Client: The target is an eCIS core domain-containing protein from Bacteroidota, possibly just one domain of it: MDVKDIRIKEKSLKARIAAWVLGVDNVAFTLGKTIYLHNASKLEFLCDERWVKHELEHVEQFRRHGFLPFVFKYFIETLRKGYYNNKYEVEARQAERR

My starting antibody Fv is: VH: QVQLVQSGAEVKKPGASVKVSCKASGYSSNLFIINWVRQATGQGLEWMGWIHLLVGETGYAQKFQGRVTMTRNTSISTAYMELSSLRSEDTAVYYCARLPYIDGSGYFDYWGQGTTVTVSS VL: QSVLTQPPSVSAAPGQKVTISCSGSSSNIGSYGVSWYQQLPGTAPKLLIYDNNKRASGIPDRFSGSKSGTSATLGITGLQTGDEADYYCGTFDYKDEVYFVFGGGTKLTVL

Predicted structure:
């Protein structure tokens, strides 16, 4: 993966909505090669190696599956298994430990 | 062994630019942040900014915004700091330092040896 | 002027104890962990303490750190002539963005 193309955006509405849905204060939300942050600075995010690995796995998932196909697969998996047990979230949590 | 090795001393005239390098070795990945800190003779430490070695995102101290550019070459694990429009007040030792994992804490666990930049006519 | 305030100098005799203070605000020390650095003459700074009170690898336990409210303290017991150095506190500072800030530094003289 060429990480030179990754973008990080602070104070994102998309990430704020995700934080509201998950009931948490801060969140990173990845779409394609863009990581959206709510209530966390770029520096705070980038200094957290496990958090960065988690979101980079999502970037890789978008690359592997294709953008729109992955959005659809992720949505269906969330409906079936819930957020925490969604297999793409399980994969991202496993990437934190690699 | 983990270390940060910086480029050698520079002598510059006012108005010129300087580019200092910082090569990271002994690390298993590029998932960390390099910070640049300078120190004029007899003065304290002055934080200049940061660059993420893998992602390439940067943040600059307001004092240096517009004069500093931080870049990196991921393939050789090297960060660069370029300071333009040099003045005599920029004469200092320039350090790079690693900022590792942060869980509400910022600290620099490894420091480069320093690069002396002298700006004089 | 430093965002973090340290005394410009402190001194004590060998074997004695000294403390070095670092005063900040709610945007920095009040919100983020504090780190301490030792700079021996002619050398790069070295990490002593991180996350308020945790010693870096290889740092003897006569170096200690603490934080209360918006102030942090570095403690050094059993002073040795080799401890003569400049000492800096540092932490994140949040205004509109997160930056890193150092204290102005404290020169320790061992008399």
């Amino acid at each position: 993966m060429d990480v030179k193309d990754i973008r990080i955006k602070e104070k994102s509405l998309k990430a704020r909505i995700a934080a509201w849905v998950l009931g948490v204060d801060n969140v990173a939300f990845t779409l394609g090669k863009t990581i959206y942050l709510h209530n966390a600075s770029k520096l705070e995010f980038l200094c957290d190696e496990r958090w960065v690995k988690h979101e980079l796995e999502h970037v890789e998932q978008f690359r592997r599956h294709g953008f729109l196909p992955f959005v659809f697969k992720y949505f269906i998996e969330t409906l079936r298994k819930g957020y925490y047990n969604n297999k793409y979230e399980v994969e991202a949590r496993q990437a934190e430990r690699r | 062994q983990v270390q940060l090795v910086q480029s050698g001393a520079e002598v510059k005239k006012p108005g010129a630019s300087v580019k200092v390098s910082c090569k990271a070795s002994g690390y298993s990945s590029n998932l960390f942040i390099i910070n640049w800190v300078r120190q004029a003779t007899g003065q304290g430490l002055e934080w200049m900014g940061w660059i993420h070695l893998l992602v390439g995102e940067t943040g600059y101290a307001q004092k240096f915004q517009g004069r500093v550019t931080m870049t990196r070459n991921t393939s050789i694990s090297t960060a660069y700091m370029e300071l333009s429009s040099l003045r005599s007040e920029d004469t200092a030792v320039y350090y790079c330092a690693r900022l590792p994992y942060i869980d509400g804490s910022g600290y620099f666990d490894y420091w480069g040896q320093g690069t002396t930049v002298t700006v004089s006519s | 002027q430093s965002v973090l305030t340290q005394p410009p100098s402190v001194s004590a005799a060998p074997g004695q104890k000294v403390t070095i203070s670092c005063s900040g605000s709610s945007s920095n020390i009040g919100s983020y962990g504090v780190s301490w650095y030792q700079q021996l003459p002619g050398t790069a700074p070295k990490l002593l303490i991180y996350d308020n009170n945790k010693r870096a690898s290889g740092i003897p336990d006569r170096f200690s750190g603490s934080k209360s409210g918006t102030s942090a303290t570095l403690g050094i017991t059993g002073l040795q002539t080799g401890d003569e150095a400049d000492y800096y506190c540092g932490t994140f500072d949040y205004k509109d963005e997160v930056y890193f800030v150092f204290g102005g530094g404290t020169k320790l003289t061992v008399l």

How does it sit on the target?

Consultant: It has no reliable placement, so I can't assign it any contacts. All structures and binding changes here are computational predictions, not experimental observations. Residues are numbered sequentially along each chain, and each variant is compared with the baseline, the best design up to that point.

Client: What happens with VH Leu54Val + VL Phe92His?

Consultant: This pair is expected to hurt. It shortens a hydrophobic side chain in CDR-H2 and puts a more polar ring in CDR-L3. Neither design has a dependable pose, so contacts can't explain the result.

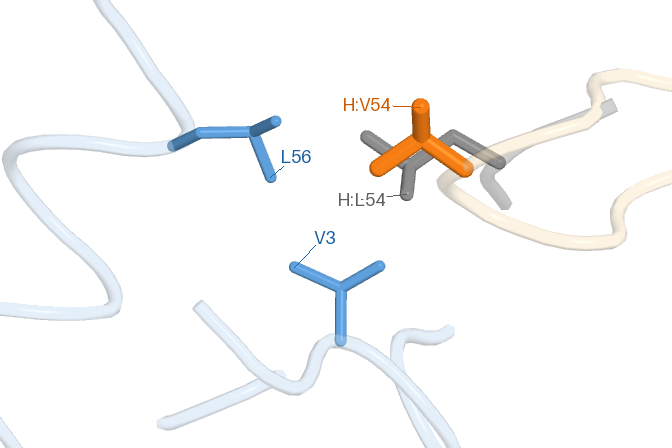
VH Leu54Val is shown with the old side chain in gray, the new one in orange, and target Val3 and Leu56 in blue. Here and below, any dashes link polar atoms that lie close in one sampled model; the text goes by what most predictions agree on, which may be fewer bonds.

Client: And VH Leu31Ala + VH Ile102Val + VL Tyr99Lys?

Consultant: Together they are expected to help, and this becomes the baseline. The Fv now takes a definite position, with VH Ala31 in CDR-H1 against Glu49, in a helical part of the target. Neither VH Val102 in CDR-H3 nor VL Lys99 in CDR-L3 touches the target consistently. All three replacements trim hydrophobic bulk, which may let the loops settle, but none can be credited alone.

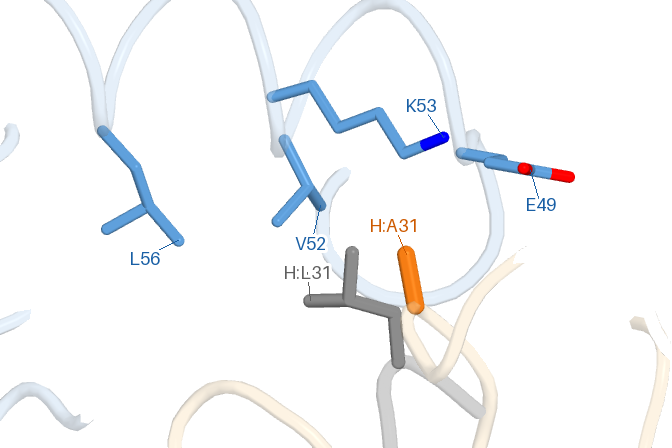
VH Leu31Ala appears with target Glu49, Val52, Lys53 and Leu56.

Client: What about VH Ser29Tyr + VH Asp103Gly?

Consultant: That is expected to hurt badly. VH Ser29 in CDR-H1 hydrogen-bonds to target Glu49, while VH Asp103 in CDR-H3 has no stable contact. The variant loses its clear placement. Tyrosine may carry its hydroxyl too far out to keep the bond, or glycine may loosen the loop.

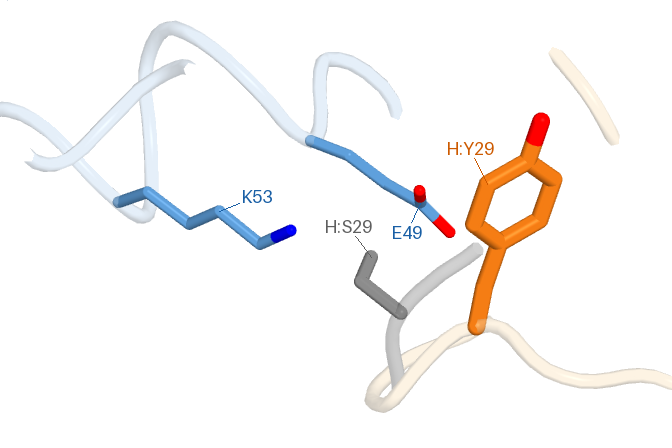
VH Ser29Tyr is drawn with target Glu49 and Lys53.

Client: How does VH Ala31Arg + VH Trp50Glu + VH Leu54Trp fare?

Consultant: The combination is expected to hurt a great deal. In the baseline, VH Ala31 meets target Glu49, and in CDR-H2, VH Trp50 and Leu54 rest on target Leu46 and Leu56, respectively. Afterward, no pose is convincing. Glutamate is a poor substitute for an aromatic ring against leucine, and the other two replacements add bulk, so any could contribute.

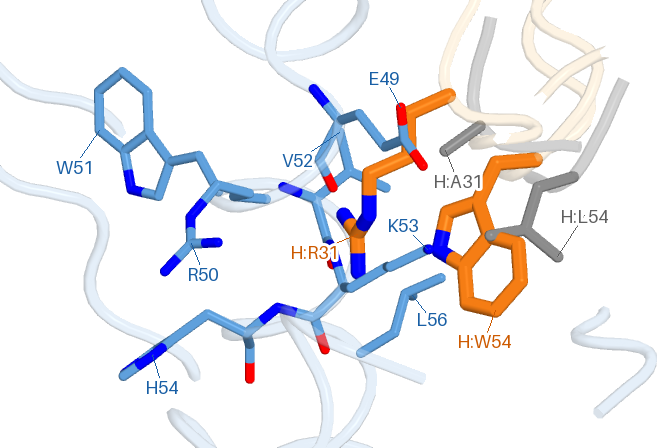
VH Leu54Trp + VH Ala31Arg are laid onto the baseline pose, with target residues including Glu49, Lys53 and Leu56.

Client: What does VH Ala31Leu + VH Val55Leu do?

Consultant: It is expected to help, and both replacements are carried forward. The restored VH Leu31 reaches target Lys53 as well as Glu49, plausibly lying along their hydrocarbon portions. In CDR-H2, VH Val55 touches target Ile6 and Leu46, whereas leucine there meets target Val3.

Elsewhere, VH Trp50 gains contact with target Lys42 and VL Val98 with target Glu44, while VH Leu54 leaves target Leu56. The longer side chains may improve the overall fit, though their effects can't be separated.

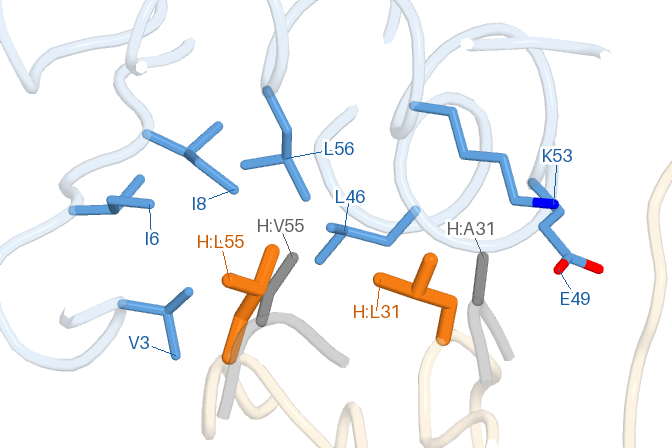
VH Val55Leu + VH Ala31Leu are shown with target residues including Val3, Ile6, Leu46, Glu49 and Lys53.

Client: And VH His52Lys alone?

Consultant: This replacement is expected to hurt severely. VH His52 in CDR-H2 lies against target Leu46, and with lysine the Fv can't be placed reliably. A compact ring probably suits that hydrophobic neighbor better than a flexible, charged chain, which might also be repelled by target Lys42.

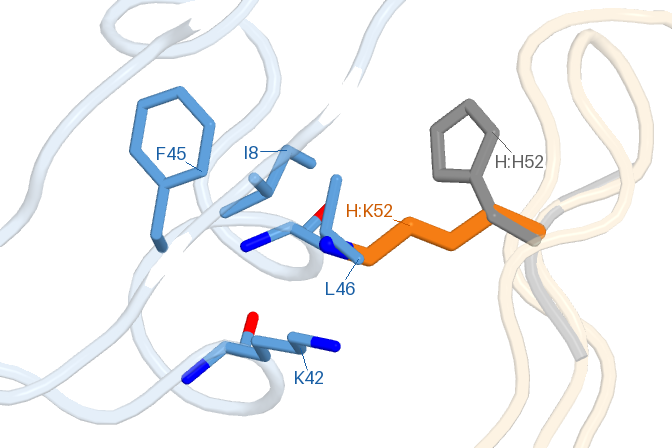
VH His52Lys is overlaid on the baseline pose with target Ile8, Lys42, Phe45 and Leu46.

Client: What of VH Leu31Lys + VH Leu99Trp?

Consultant: They are expected to hurt substantially. VH Leu31 sits against target Glu49 and Lys53, and VH Leu99 in CDR-H3 against target Cys47, but the variant has no settled position. The new lysine could pair with the glutamate, yet it also brings like charges together, and tryptophan may be too large for its space.

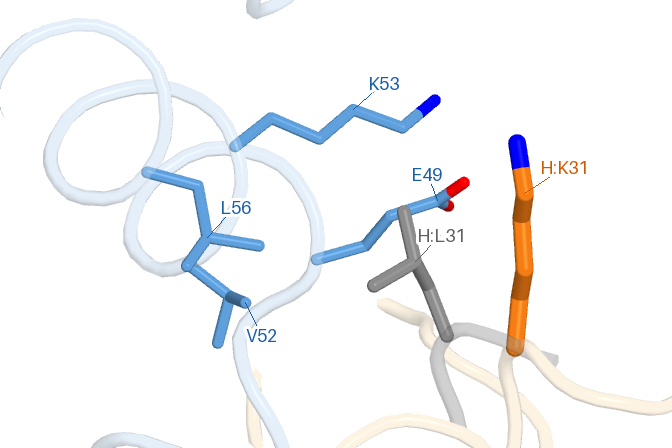
VH Leu31Lys is pictured with target Glu49, Val52, Lys53 and Leu56.

Client: How about VL Phe92Tyr?

Consultant: That single added hydroxyl is expected to hurt greatly. VL Phe92 presses against target Leu43, whereas tyrosine leaves the binding arrangement uncertain. My inference is that this hydrophobic spot offers the hydroxyl either too little room or no hydrogen-bond partner.

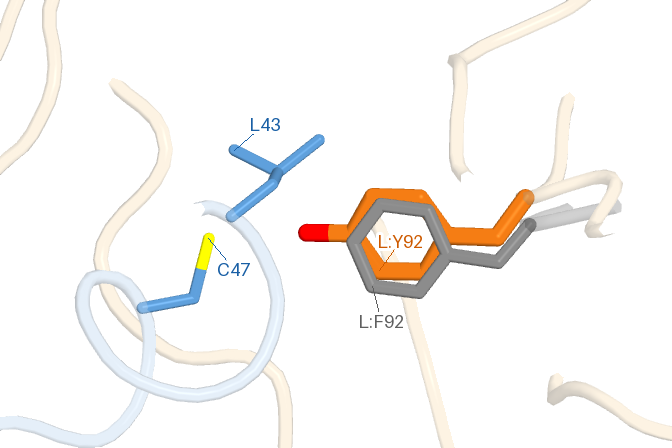
VL Phe92Tyr appears with target Leu43 and Cys47.

Client: What is the prediction for VH Leu31Phe + VH Leu99Tyr?

Consultant: The pair is expected to hurt markedly. The baseline contacts, VH Leu31 with target Glu49 and Lys53 and VH Leu99 with target Cys47, give way to an unresolved pose. Rigid aromatic rings may not fit where leucines do, although the fault could lie at either position.

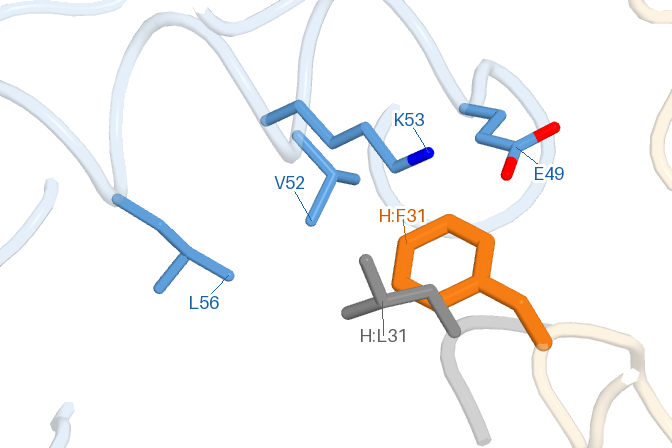
VH Leu31Phe is shown with target Glu49, Val52, Lys53 and Leu56.

Client: And VH Pro100Ile + VL Lys99Asn?

Consultant: This variant is expected to hurt. VH Pro100 in CDR-H3 only grazes target Cys47, as VL Lys99 does target Leu43, and neither new residue keeps a consistent contact. VH Leu99 picks up target Leu43, but the backbone hydrogen bond between VH Tyr101 and target Cys47 disappears. So do the hydrogen bond from VL Tyr32 to target Glu44 and the contact of VL Val98 with target Ser41. Proline may hold the loop in a useful shape, though this pair doesn't isolate its role.

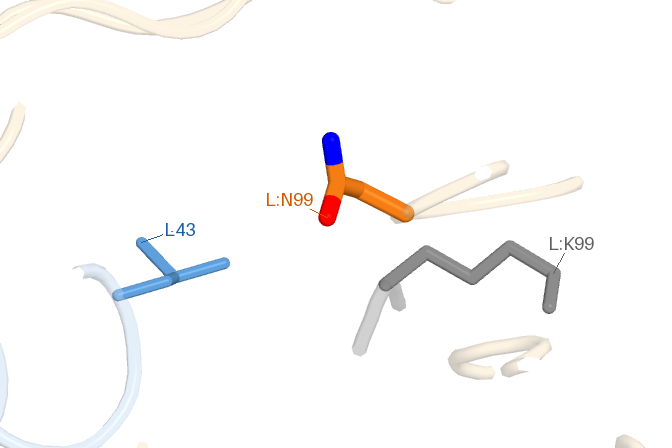
VL Lys99Asn is drawn with target Leu43.

Client: What follows from VH Leu31Phe + VH Tyr101Leu?

Consultant: These are expected to hurt by a wide margin. VH Tyr101 in CDR-H3 lies against target Glu44 and Cys47, besides making that backbone bond, and the variant has no trustworthy pose. Leucine retains the backbone groups but lacks the ring that may position them. Phenylalanine could also crowd target Glu49 and Lys53, where VH Leu31 fits.

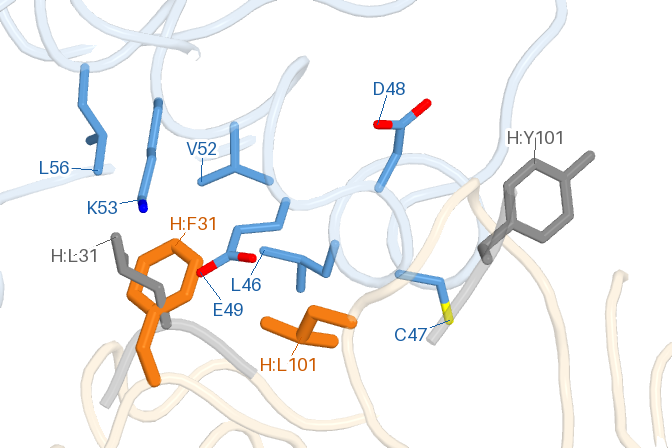
VH Leu31Phe + VH Tyr101Leu appear with target residues including Cys47, Glu49 and Lys53.

Client: How does VH Leu31Trp + VH Trp50Val compare?

Consultant: It is expected to hurt heavily. VH Trp50 spans target Lys42, Leu43 and Leu46, a helical surface that valine is probably too small to cover. Meanwhile, a much larger ring takes the place of VH Leu31 beside target Glu49 and Lys53. Either change could explain why the Fv no longer finds a clear position.

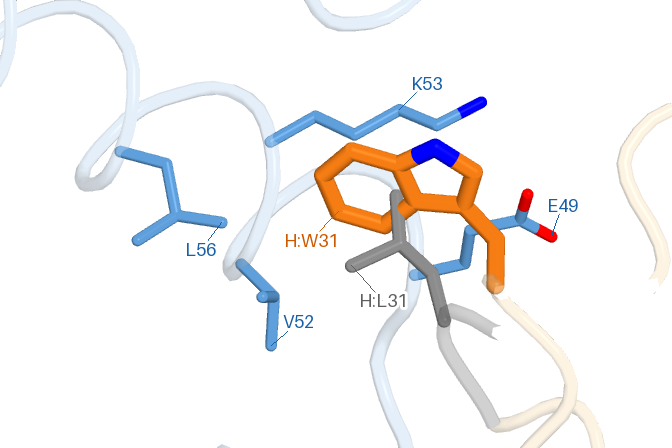
VH Leu31Trp is pictured with target Glu49, Val52, Lys53 and Leu56.

Client: What about VH Ile33Thr?

Consultant: This one is expected to help greatly, and it joins the baseline. At this CDR-H1 position, isoleucine and threonine both touch target Leu46 and Cys47, so the contacts don't explain the gain. Threonine keeps the branched shape while being smaller and more polar, which might ease crowding.

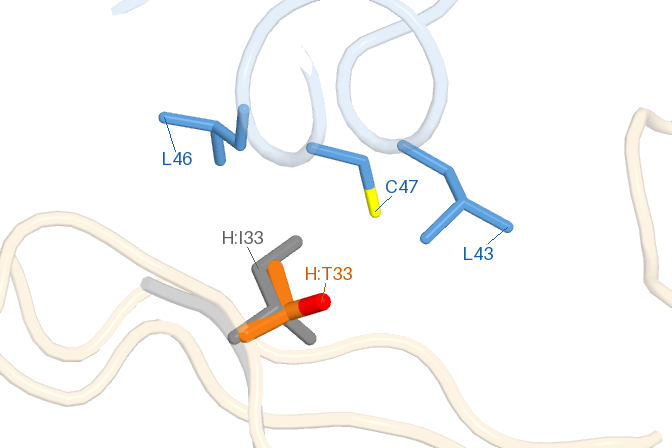
VH Ile33Thr is shown with target Leu43, Leu46 and Cys47.

Client: And VH Tyr101Glu?

Consultant: Glutamate there is expected to hurt sharply. The tyrosine rests on target Glu44 and Cys47 and bonds to the latter backbone to backbone; without it, the placement becomes unreliable. The likely costs are a lost aromatic surface and a negative charge near target Glu44 and Asp48.

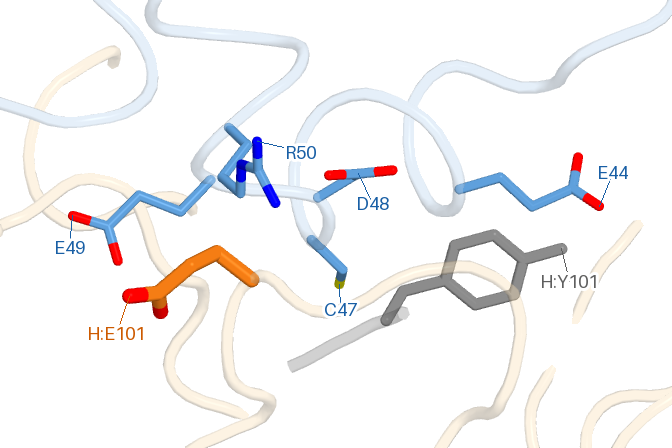
VH Tyr101Glu is laid onto the baseline pose with target Glu44, Cys47, Asp48, Glu49 and Arg50.

Client: What does VH Asn35Tyr + VH Leu55Arg do?

Consultant: Together they are expected to hurt considerably. VH Asn35 in CDR-H1 brushes target Leu43, and VH Leu55 meets target Val3, while the variant lacks a credible pose. Tyrosine may overfill the first site, and arginine brings charge to a hydrophobic contact at the second.

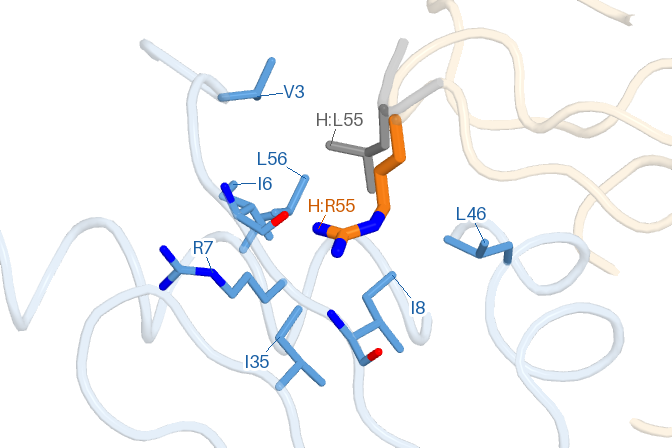
VH Leu55Arg is overlaid on the baseline pose with target residues including Val3, Ile6, Ile8 and Leu46.

Client: How about VH Thr58Lys?

Consultant: It is expected to make little difference, so the baseline keeps threonine. Neither side chain at this CDR-H2 position makes lasting contact with the target, which probably explains why the added length and charge are tolerated.

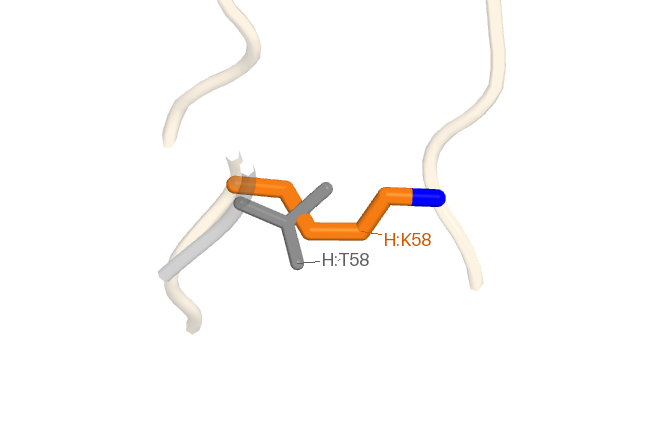
VH Thr58Lys is shown with no target residue close enough to draw.

Client: Which design ranks highest overall?

Consultant: The one carrying VH Ile33Thr + VH Val55Leu + VH Ile102Val + VL Tyr99Lys, with VH Leu31 as in the start. It is predicted to bind far better than the starting design, with moderate confidence in its interface.

Its sequence is: VH: QVQLVQSGAEVKKPGASVKVSCKASGYSSNLFTINWVRQATGQGLEWMGWIHLLLGETGYAQKFQGRVTMTRNTSISTAYMELSSLRSEDTAVYYCARLPYVDGSGYFDYWGQGTTVTVSS VL: QSVLTQPPSVSAAPGQKVTISCSGSSSNIGSYGVSWYQQLPGTAPKLLIYDNNKRASGIPDRFSGSKSGTSATLGITGLQTGDEADYYCGTFDYKDEVKFVFGGGTKLTVL

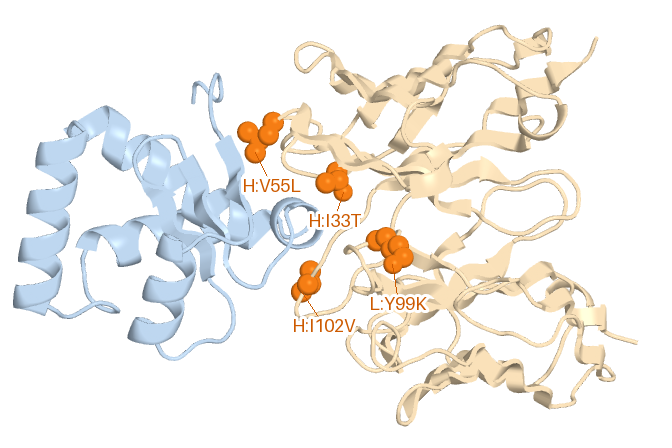
The whole final complex shows the target in pale blue, the binder in pale orange, and side chains that differ from the start as orange spheres.

Client: So what does this target want from a binder?

Consultant: The predictions favor close, largely hydrophobic packing around target Leu43, Leu46 and Cys47. Rings supply much of it: VL Phe92 and framework VH Trp47 on target Leu43, VH His52 on target Leu46, and VH Trp50 across both. VH Tyr101 covers target Glu44 and Cys47 and adds a backbone hydrogen bond. Alongside them, the model prefers compact threonine at VH 33 and retains leucine at VH 99.

Around that center, aliphatic side chains fit: VH Leu54 and Leu55 on target Val3, VH Leu31 on target Glu49 and Lys53, and VL Val98 on target Ser41 and Glu44. Polar partners complete the interface, with hydrogen bonds from VH Ser29 to target Glu49 and VL Tyr32 to target Glu44, and a salt bridge from VH Glu57 to target Lys42.

The clearest things to avoid are lysine at VH 52, glutamate at VH 101 and tyrosine at VL 92. The predictions also lean against aromatic or positively charged residues at VH 31, large rings at VH 99, and losing VH Trp50 or Pro100, though that evidence comes only from combined replacements.